# Editing a nanobody against UPF0235 protein A3A02_02580

The target is UPF0235 protein A3A02_02580 from Candidatus Buchananbacteria.

Target sequence: MTAKRIIIEVKPNAKEIKVEKITDNIYKIKLTASPIGGQANRQLIEVLAQYWGVAKSQVEIKSGRNSKSKVLIIYG

Starting nanobody, numbered sequentially along the chain: QVQLQESGGGLVQAGGSLRLSCAVSGIPASKAAMYWYRQAPGKQRELVAIILIKGLEIYADSAKGRFTISRDNTKNTVYLQMDNLKPEDTAVYYCNAVKNLIEYWGQGTQVTVSS

All structures and binding effects here are computed predictions rather than measurements.

## 1. A32G

The binder's Ala32, in CDR1, has no stable contact with the target. What happens if it becomes glycine?

Computed binding goes down, and the complex can no longer be modelled with confidence. Contacts do not explain this, though glycine may loosen the loop. The starting design remains the incumbent, the best so far.

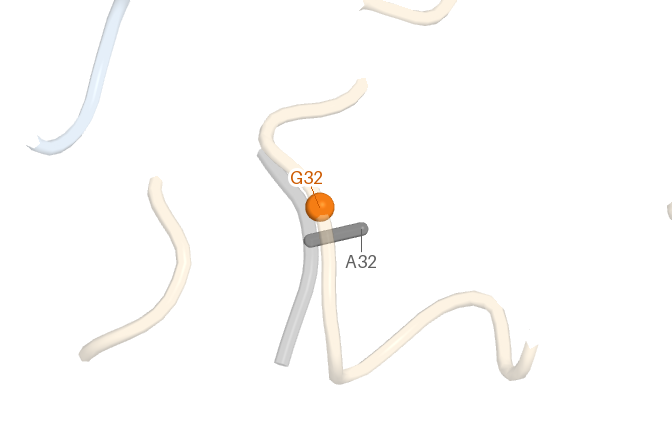
A32G is shown with the old side chain in gray and the new in orange, and no target residue (blue in the close-ups) is near enough to draw. The close-ups each come from a single predicted structure, whose polar contacts are dashed; the discussion ignores those that don't recur across predictions.

## 2. K54L

In CDR2, Lys54 forms a salt bridge with target Glu46, lies against target Gln50 and shares a backbone hydrogen bond with it. How does leucine compare?

The edit is predicted to be deleterious and leaves no reliable binding mode. Leucine lacks lysine's charge and reach, which probably suit this polar patch.

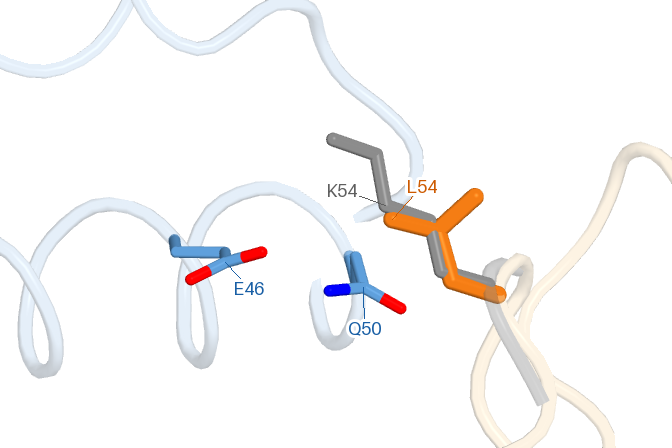
K54L is shown with target Glu46 and Gln50.

## 3. E57L

Glu57, also in the binder's CDR2, makes no lasting contact. Does exchanging its charge for leucine matter?

This step is predicted to be neutral, so the incumbent stays. Leu57 does not engage the target either, which likely explains the indifference.

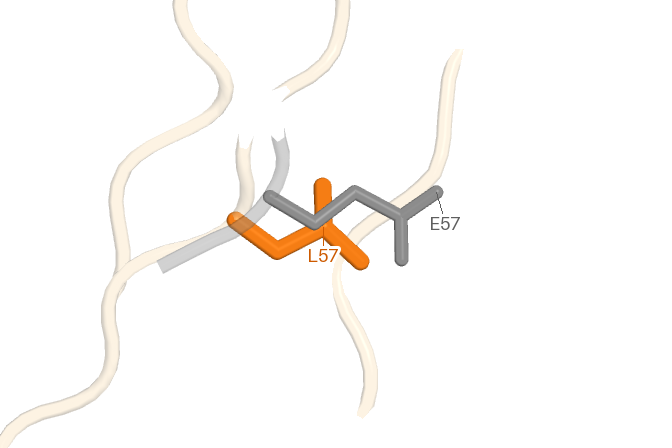
E57L is shown with no target residue close enough to draw.

## 4. I53K

The binder's Ile53 rests on target Gln50 and makes a backbone hydrogen bond to it. What does lysine do here?

The variant ranks lower, and its placement on the target is uncertain. A flexible, charged chain may be a poor substitute for isoleucine's close packing.

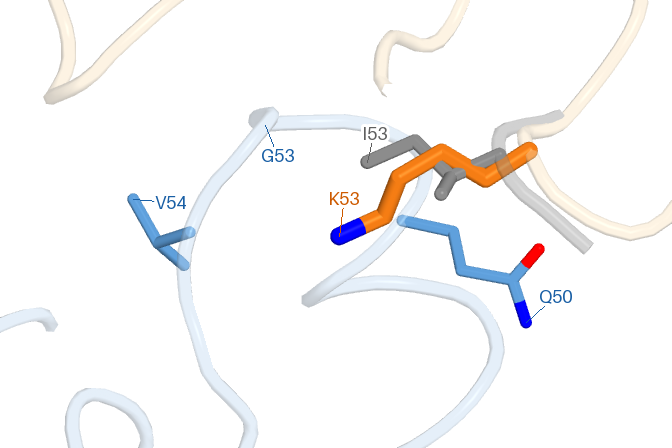
I53K is shown with target Gln50, Gly53 and Val54.

## 5. L52Y

Leu52 of CDR2 sits against Gln50 and Tyr51 on the target's helix. How does tyrosine fare in its place?

Computed binding goes down, with no dependable pose. The site may be matched to leucine's size and shape, which a rigid ring cannot reproduce.

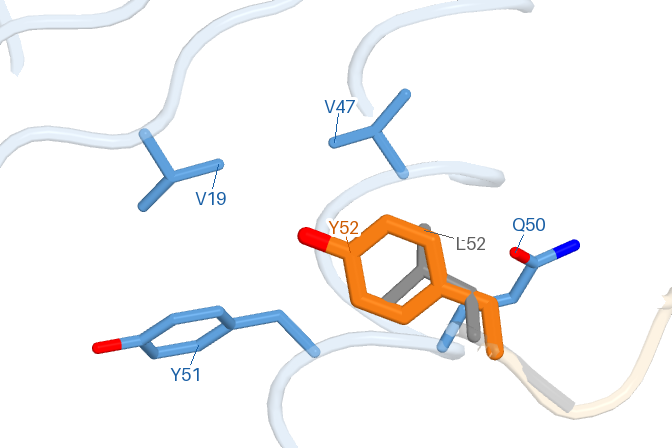
L52Y is shown with target Val19, Val47, Gln50 and Tyr51.

## 6. Y35N

Tyr35 of CDR1 leans on target Tyr51 and hydrogen-bonds to its backbone. What follows from changing it to the smaller asparagine?

The design ranks far higher, and Y35N is carried forward. Asn35 has no persistent target contact, but the binder's Tyr59 gains a backbone hydrogen bond to target Lys18. Removing the ring may let the nanobody settle against the target's strand. A residue can make plausible contacts and still be worth replacing.

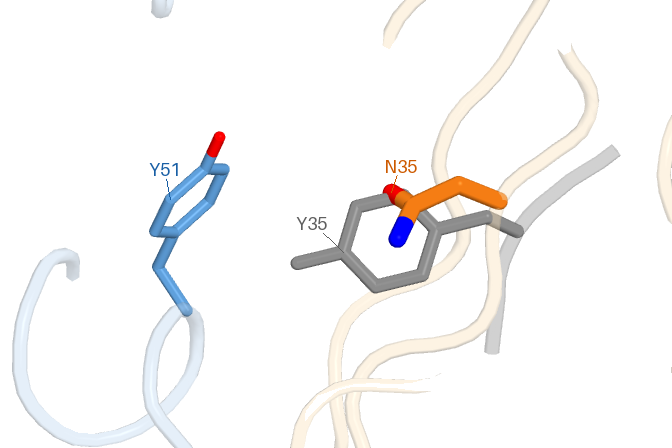
Y35N is shown with target Tyr51.

## 7. I50F

In the new incumbent, Ile50 of CDR2 touches target Tyr51. What if it becomes phenylalanine?

The edit is predicted to be strongly deleterious. Phe50 reaches target Val19 as well as Tyr51, but binder Tyr59 loses its bond to target Lys18, and binder Glu103 loses a salt bridge to target Lys21. The ring probably fits poorly and shifts the binder away from that strand.

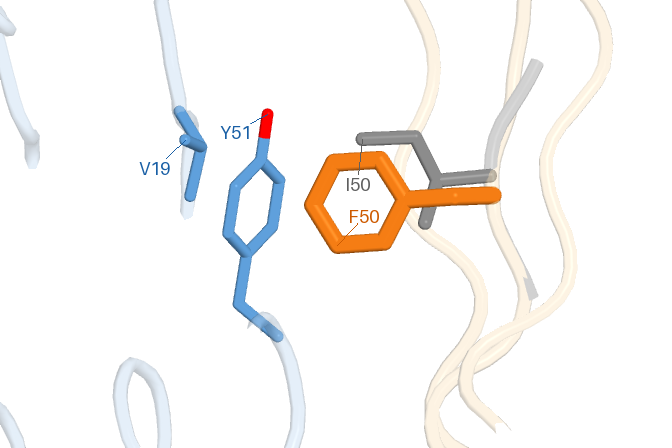
I50F is shown with target Val19 and Tyr51.

## 8. A33G

Ala33 of CDR1 nestles against target Tyr51. What is the effect of removing its methyl group to leave glycine?

Computed binding goes up sharply, and A33G joins Y35N in the incumbent. Gly33 only grazes target Gln50 and Tyr51, so the gain may come from giving the helix room or letting the loop adjust around it.

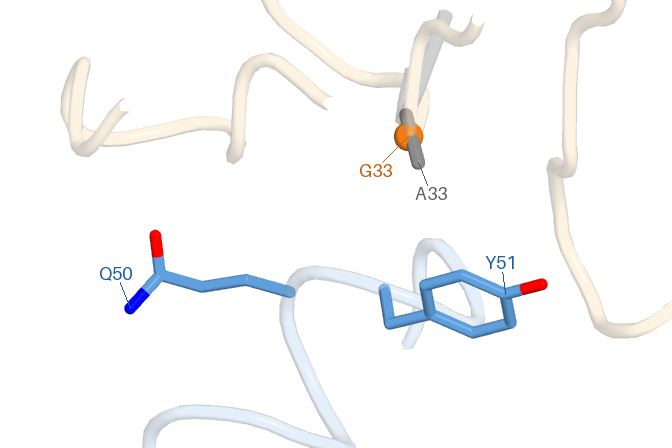
A33G is shown with target Gln50 and Tyr51.

## 9. I50M

The binder's Ile50 now contacts both Val19 and Tyr51 of the target. How does methionine, another hydrophobic residue, compare?

It ranks far lower. Met50 keeps the same partners, and the salt bridge from binder Lys54 to target Glu46, absent in the incumbent, reappears. The contacts do not account for the drop; isoleucine's stiffer, branched shape may simply fit better.

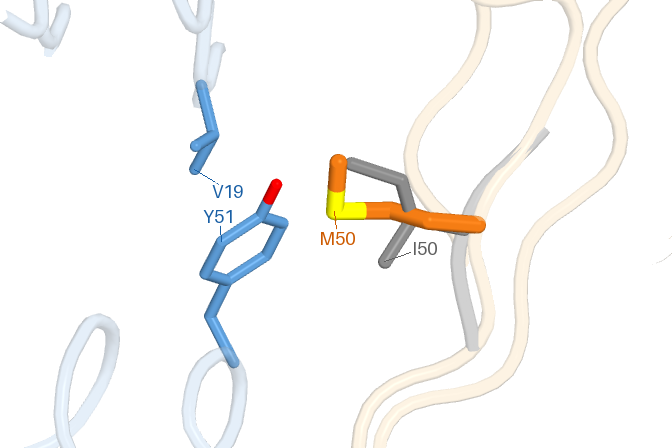
I50M is shown with target Val19 and Tyr51.

## 10. L101F

Leu101 of CDR3 lies against target Lys4, Trp52 and Ile74, and its backbone hydrogen-bonds to that of Trp52. What does phenylalanine change?

Computed binding stays about level, and the incumbent keeps leucine. Phe101 retains those contacts and adds target Ile6. Elsewhere, binder Lys54 pairs with target Glu46 and binder Leu56 meets target Ile17. The site seems to have room for a ring without rewarding it.

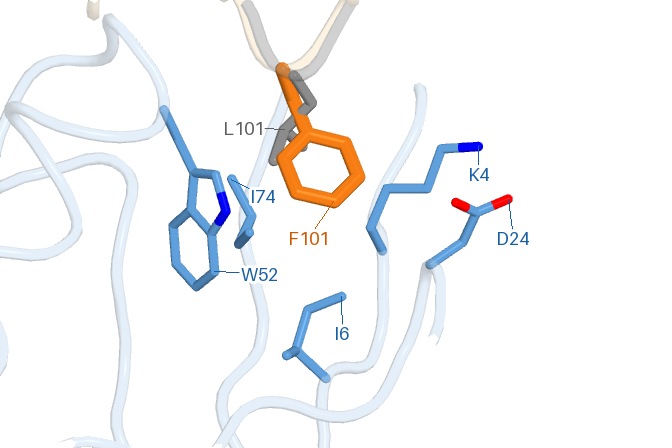
L101F is shown with target Lys4, Ile6, Asp24, Trp52 and Ile74.

## 11. L52G

The binder's Leu52 now spans target Val47, Gln50 and Tyr51. What happens with glycine there?

Computed binding falls steeply. Gly52 just brushes Gln50, while binder Leu56 takes up contacts with Val47 and Gln50. Backbone hydrogen bonds from binder Ile53, Asn100 and Leu101 to target Gln50, Gly53 and Trp52, respectively, disappear. Leucine's fit against the helix appears to hold both CDR2 and CDR3 in register.

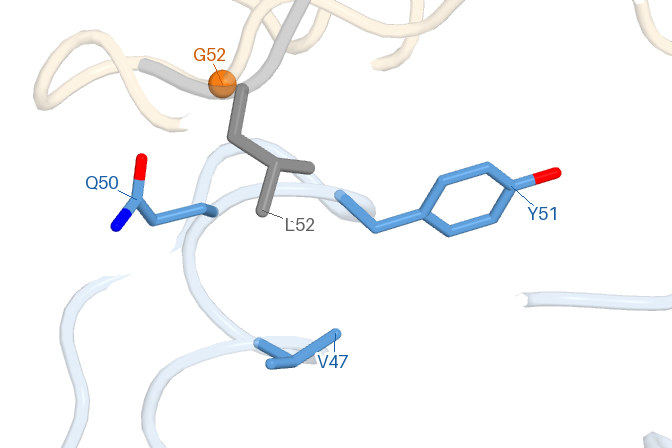
L52G is shown with target Val47, Gln50 and Tyr51.

## 12. I50V

Valine keeps the branching of binder Ile50 but is one carbon smaller. How does it do where isoleucine touches target Val19 and Tyr51?

This edit is predicted to be highly deleterious. Val50 keeps Tyr51 but no longer reaches Val19. Together with phenylalanine and methionine, it suggests that the site needs both the length and the shape of isoleucine.

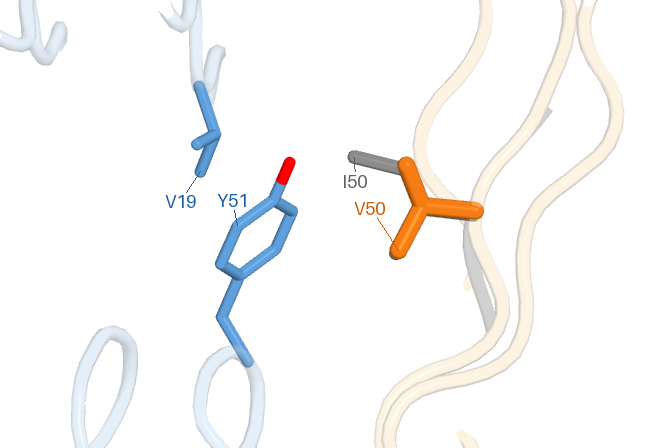
I50V is shown with target Val19 and Tyr51.

## 13. I53V

What does the same shortening to valine do at binder Ile53, which has packing and a backbone hydrogen bond with target Gln50?

The design ranks lower. Val53 still touches Gln50, but the hydrogen bond is gone. Isoleucine's packing may help position the backbone in a way that neither valine nor lysine matches.

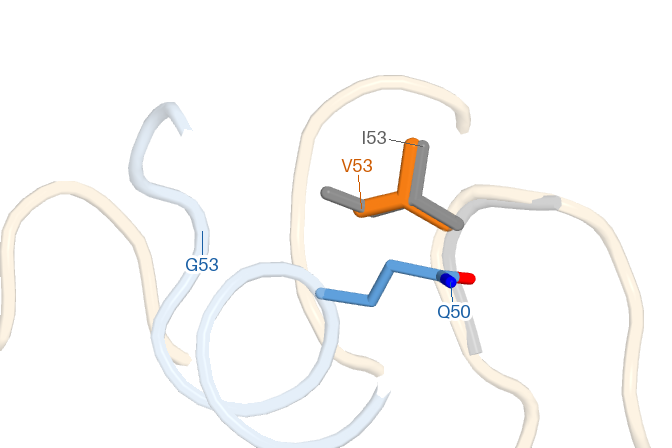
I53V is shown with target Gln50 and Gly53.

## 14. G33D

The binder's Gly33 makes only glancing contact with target Gln50 and Tyr51. How is aspartate received?

Computed binding goes far down, and no trustworthy pose emerges. Since even alanine ranks below glycine, a larger, charged group probably crowds the helix and is costly to bury.

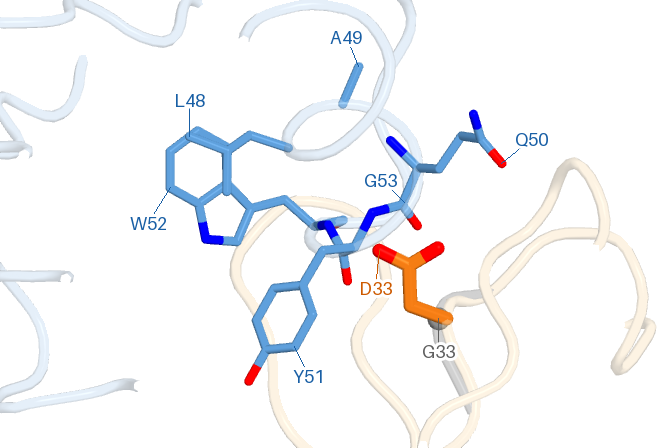
G33D is laid onto the earlier design's pose, with target residues Leu48 through Gly53.

## 15. V98L

Val98 of CDR3 rests against target Trp52. What comes of lengthening it to leucine?

The edit is predicted to be beneficial and enters the incumbent. Leu98 contacts target Tyr51 as well as Trp52, and binder Lys54 regains its salt bridge to target Glu46. That bridge also appears in steps that bring no gain, so fuller coverage of the aromatic pair is the likelier cause.

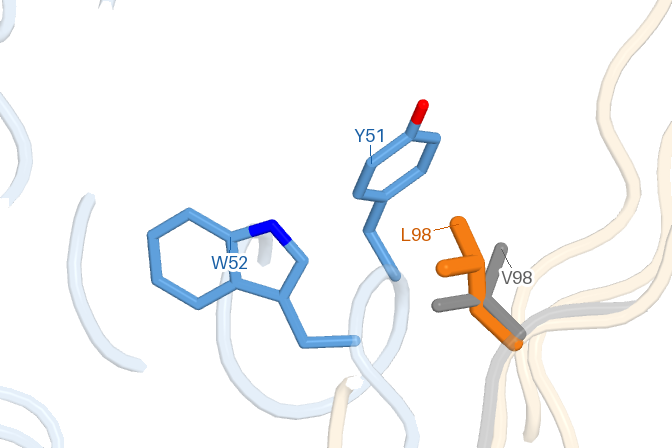
V98L is shown with target Tyr51 and Trp52.

## 16. L52T

Binder Leu52 still covers target Val47, Gln50 and Tyr51. What does threonine, smaller and able to hydrogen-bond, do here?

It ranks far lower. Thr52 touches and hydrogen-bonds to Gln50 but gives up Val47 and Tyr51, and binder Ile53 loses its backbone bond to Gln50. New contacts, from binder Ile58 to target Lys18 and Val19 and from binder Leu101 to target Gly76, suggest a shifted pose. The polar bond apparently cannot replace leucine's hydrophobic fit.

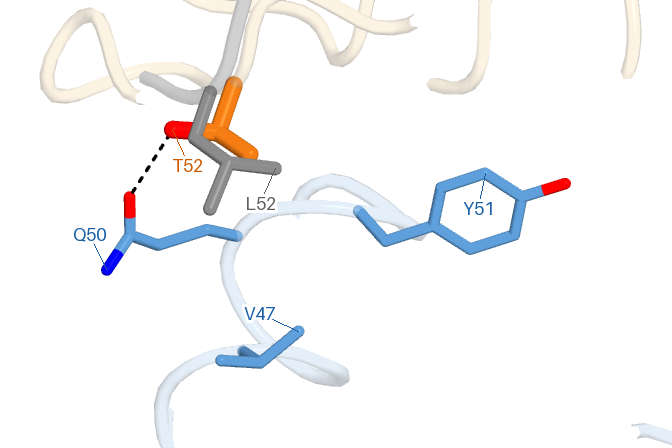
L52T is shown with target Val47, Gln50 and Tyr51.

## 17. L98A

The binder's Leu98 lies across target Tyr51 and Trp52. What if it is trimmed to alanine?

Computed binding drops greatly, and the binder has no well-defined placement, so leucine stays. The order of leucine above valine, with alanine far below leucine, suggests that this position needs enough hydrophobic reach to cover both rings.

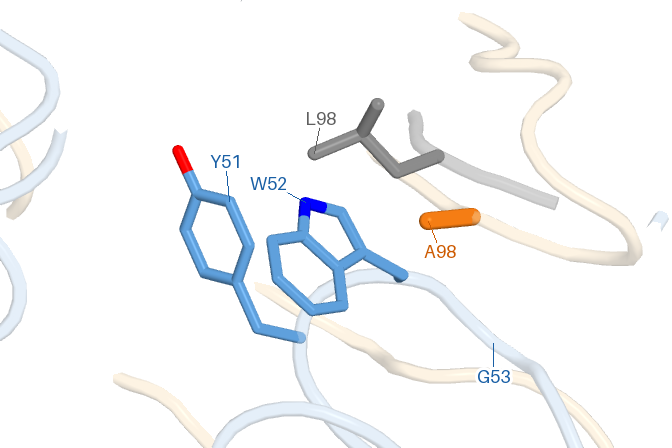
L98A is shown with target Tyr51, Trp52 and Gly53.

## The resulting design and what the target wants

The best design carries A33G, Y35N and V98L. It ranks far higher than the start, and its interface is predicted with confidence.

Final sequence: QVQLQESGGGLVQAGGSLRLSCAVSGIPASKAGMNWYRQAPGKQRELVAIILIKGLEIYADSAKGRFTISRDNTKNTVYLQMDNLKPEDTAVYYCNALKNLIEYWGQGTQVTVSS

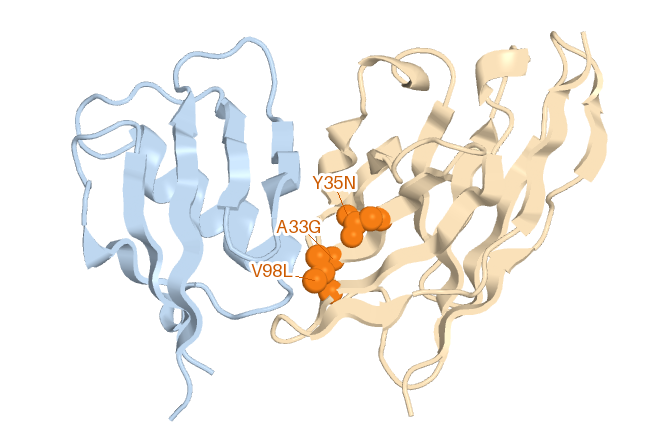
The final complex is shown with the target in pale blue, the binder in pale orange and the side chains that differ from the start as orange spheres.

The predictions favor closely fitted aliphatic side chains around the target helix bearing Gln50, Tyr51 and Trp52. On the binder, that means isoleucine at 50 to bridge target Val19 and Tyr51, leucine at 52 along the helix, isoleucine at 53 against Gln50, and leucine at 98 across the aromatic pair. Position 101 accepts leucine or phenylalanine. In CDR1, less bulk near target Tyr51 is favored, with glycine at 33 and asparagine at 35.

Polar contacts surround this core in the model. Binder Ile53 and Lys54 make backbone hydrogen bonds to target Gln50, Tyr59 to target Lys18, and Asn100 and Leu101 to the end of the helix. Lysine is preferred to leucine at 54, opposite target Glu46. Binder Asp61, Lys64 and Glu103 form salt bridges with target Lys18, Glu16 and Lys21, respectively, though no edit tests them, and Asp61 and Glu103 also lie near like charges.

The predictions argue against resizing or reshaping binder positions 50, 52 and 53, shortening 98, placing aspartate at 33, or assuming that glycine helps at 32 because it helps next door. Above all, they favor a good fit around the helix over simply adding contacts.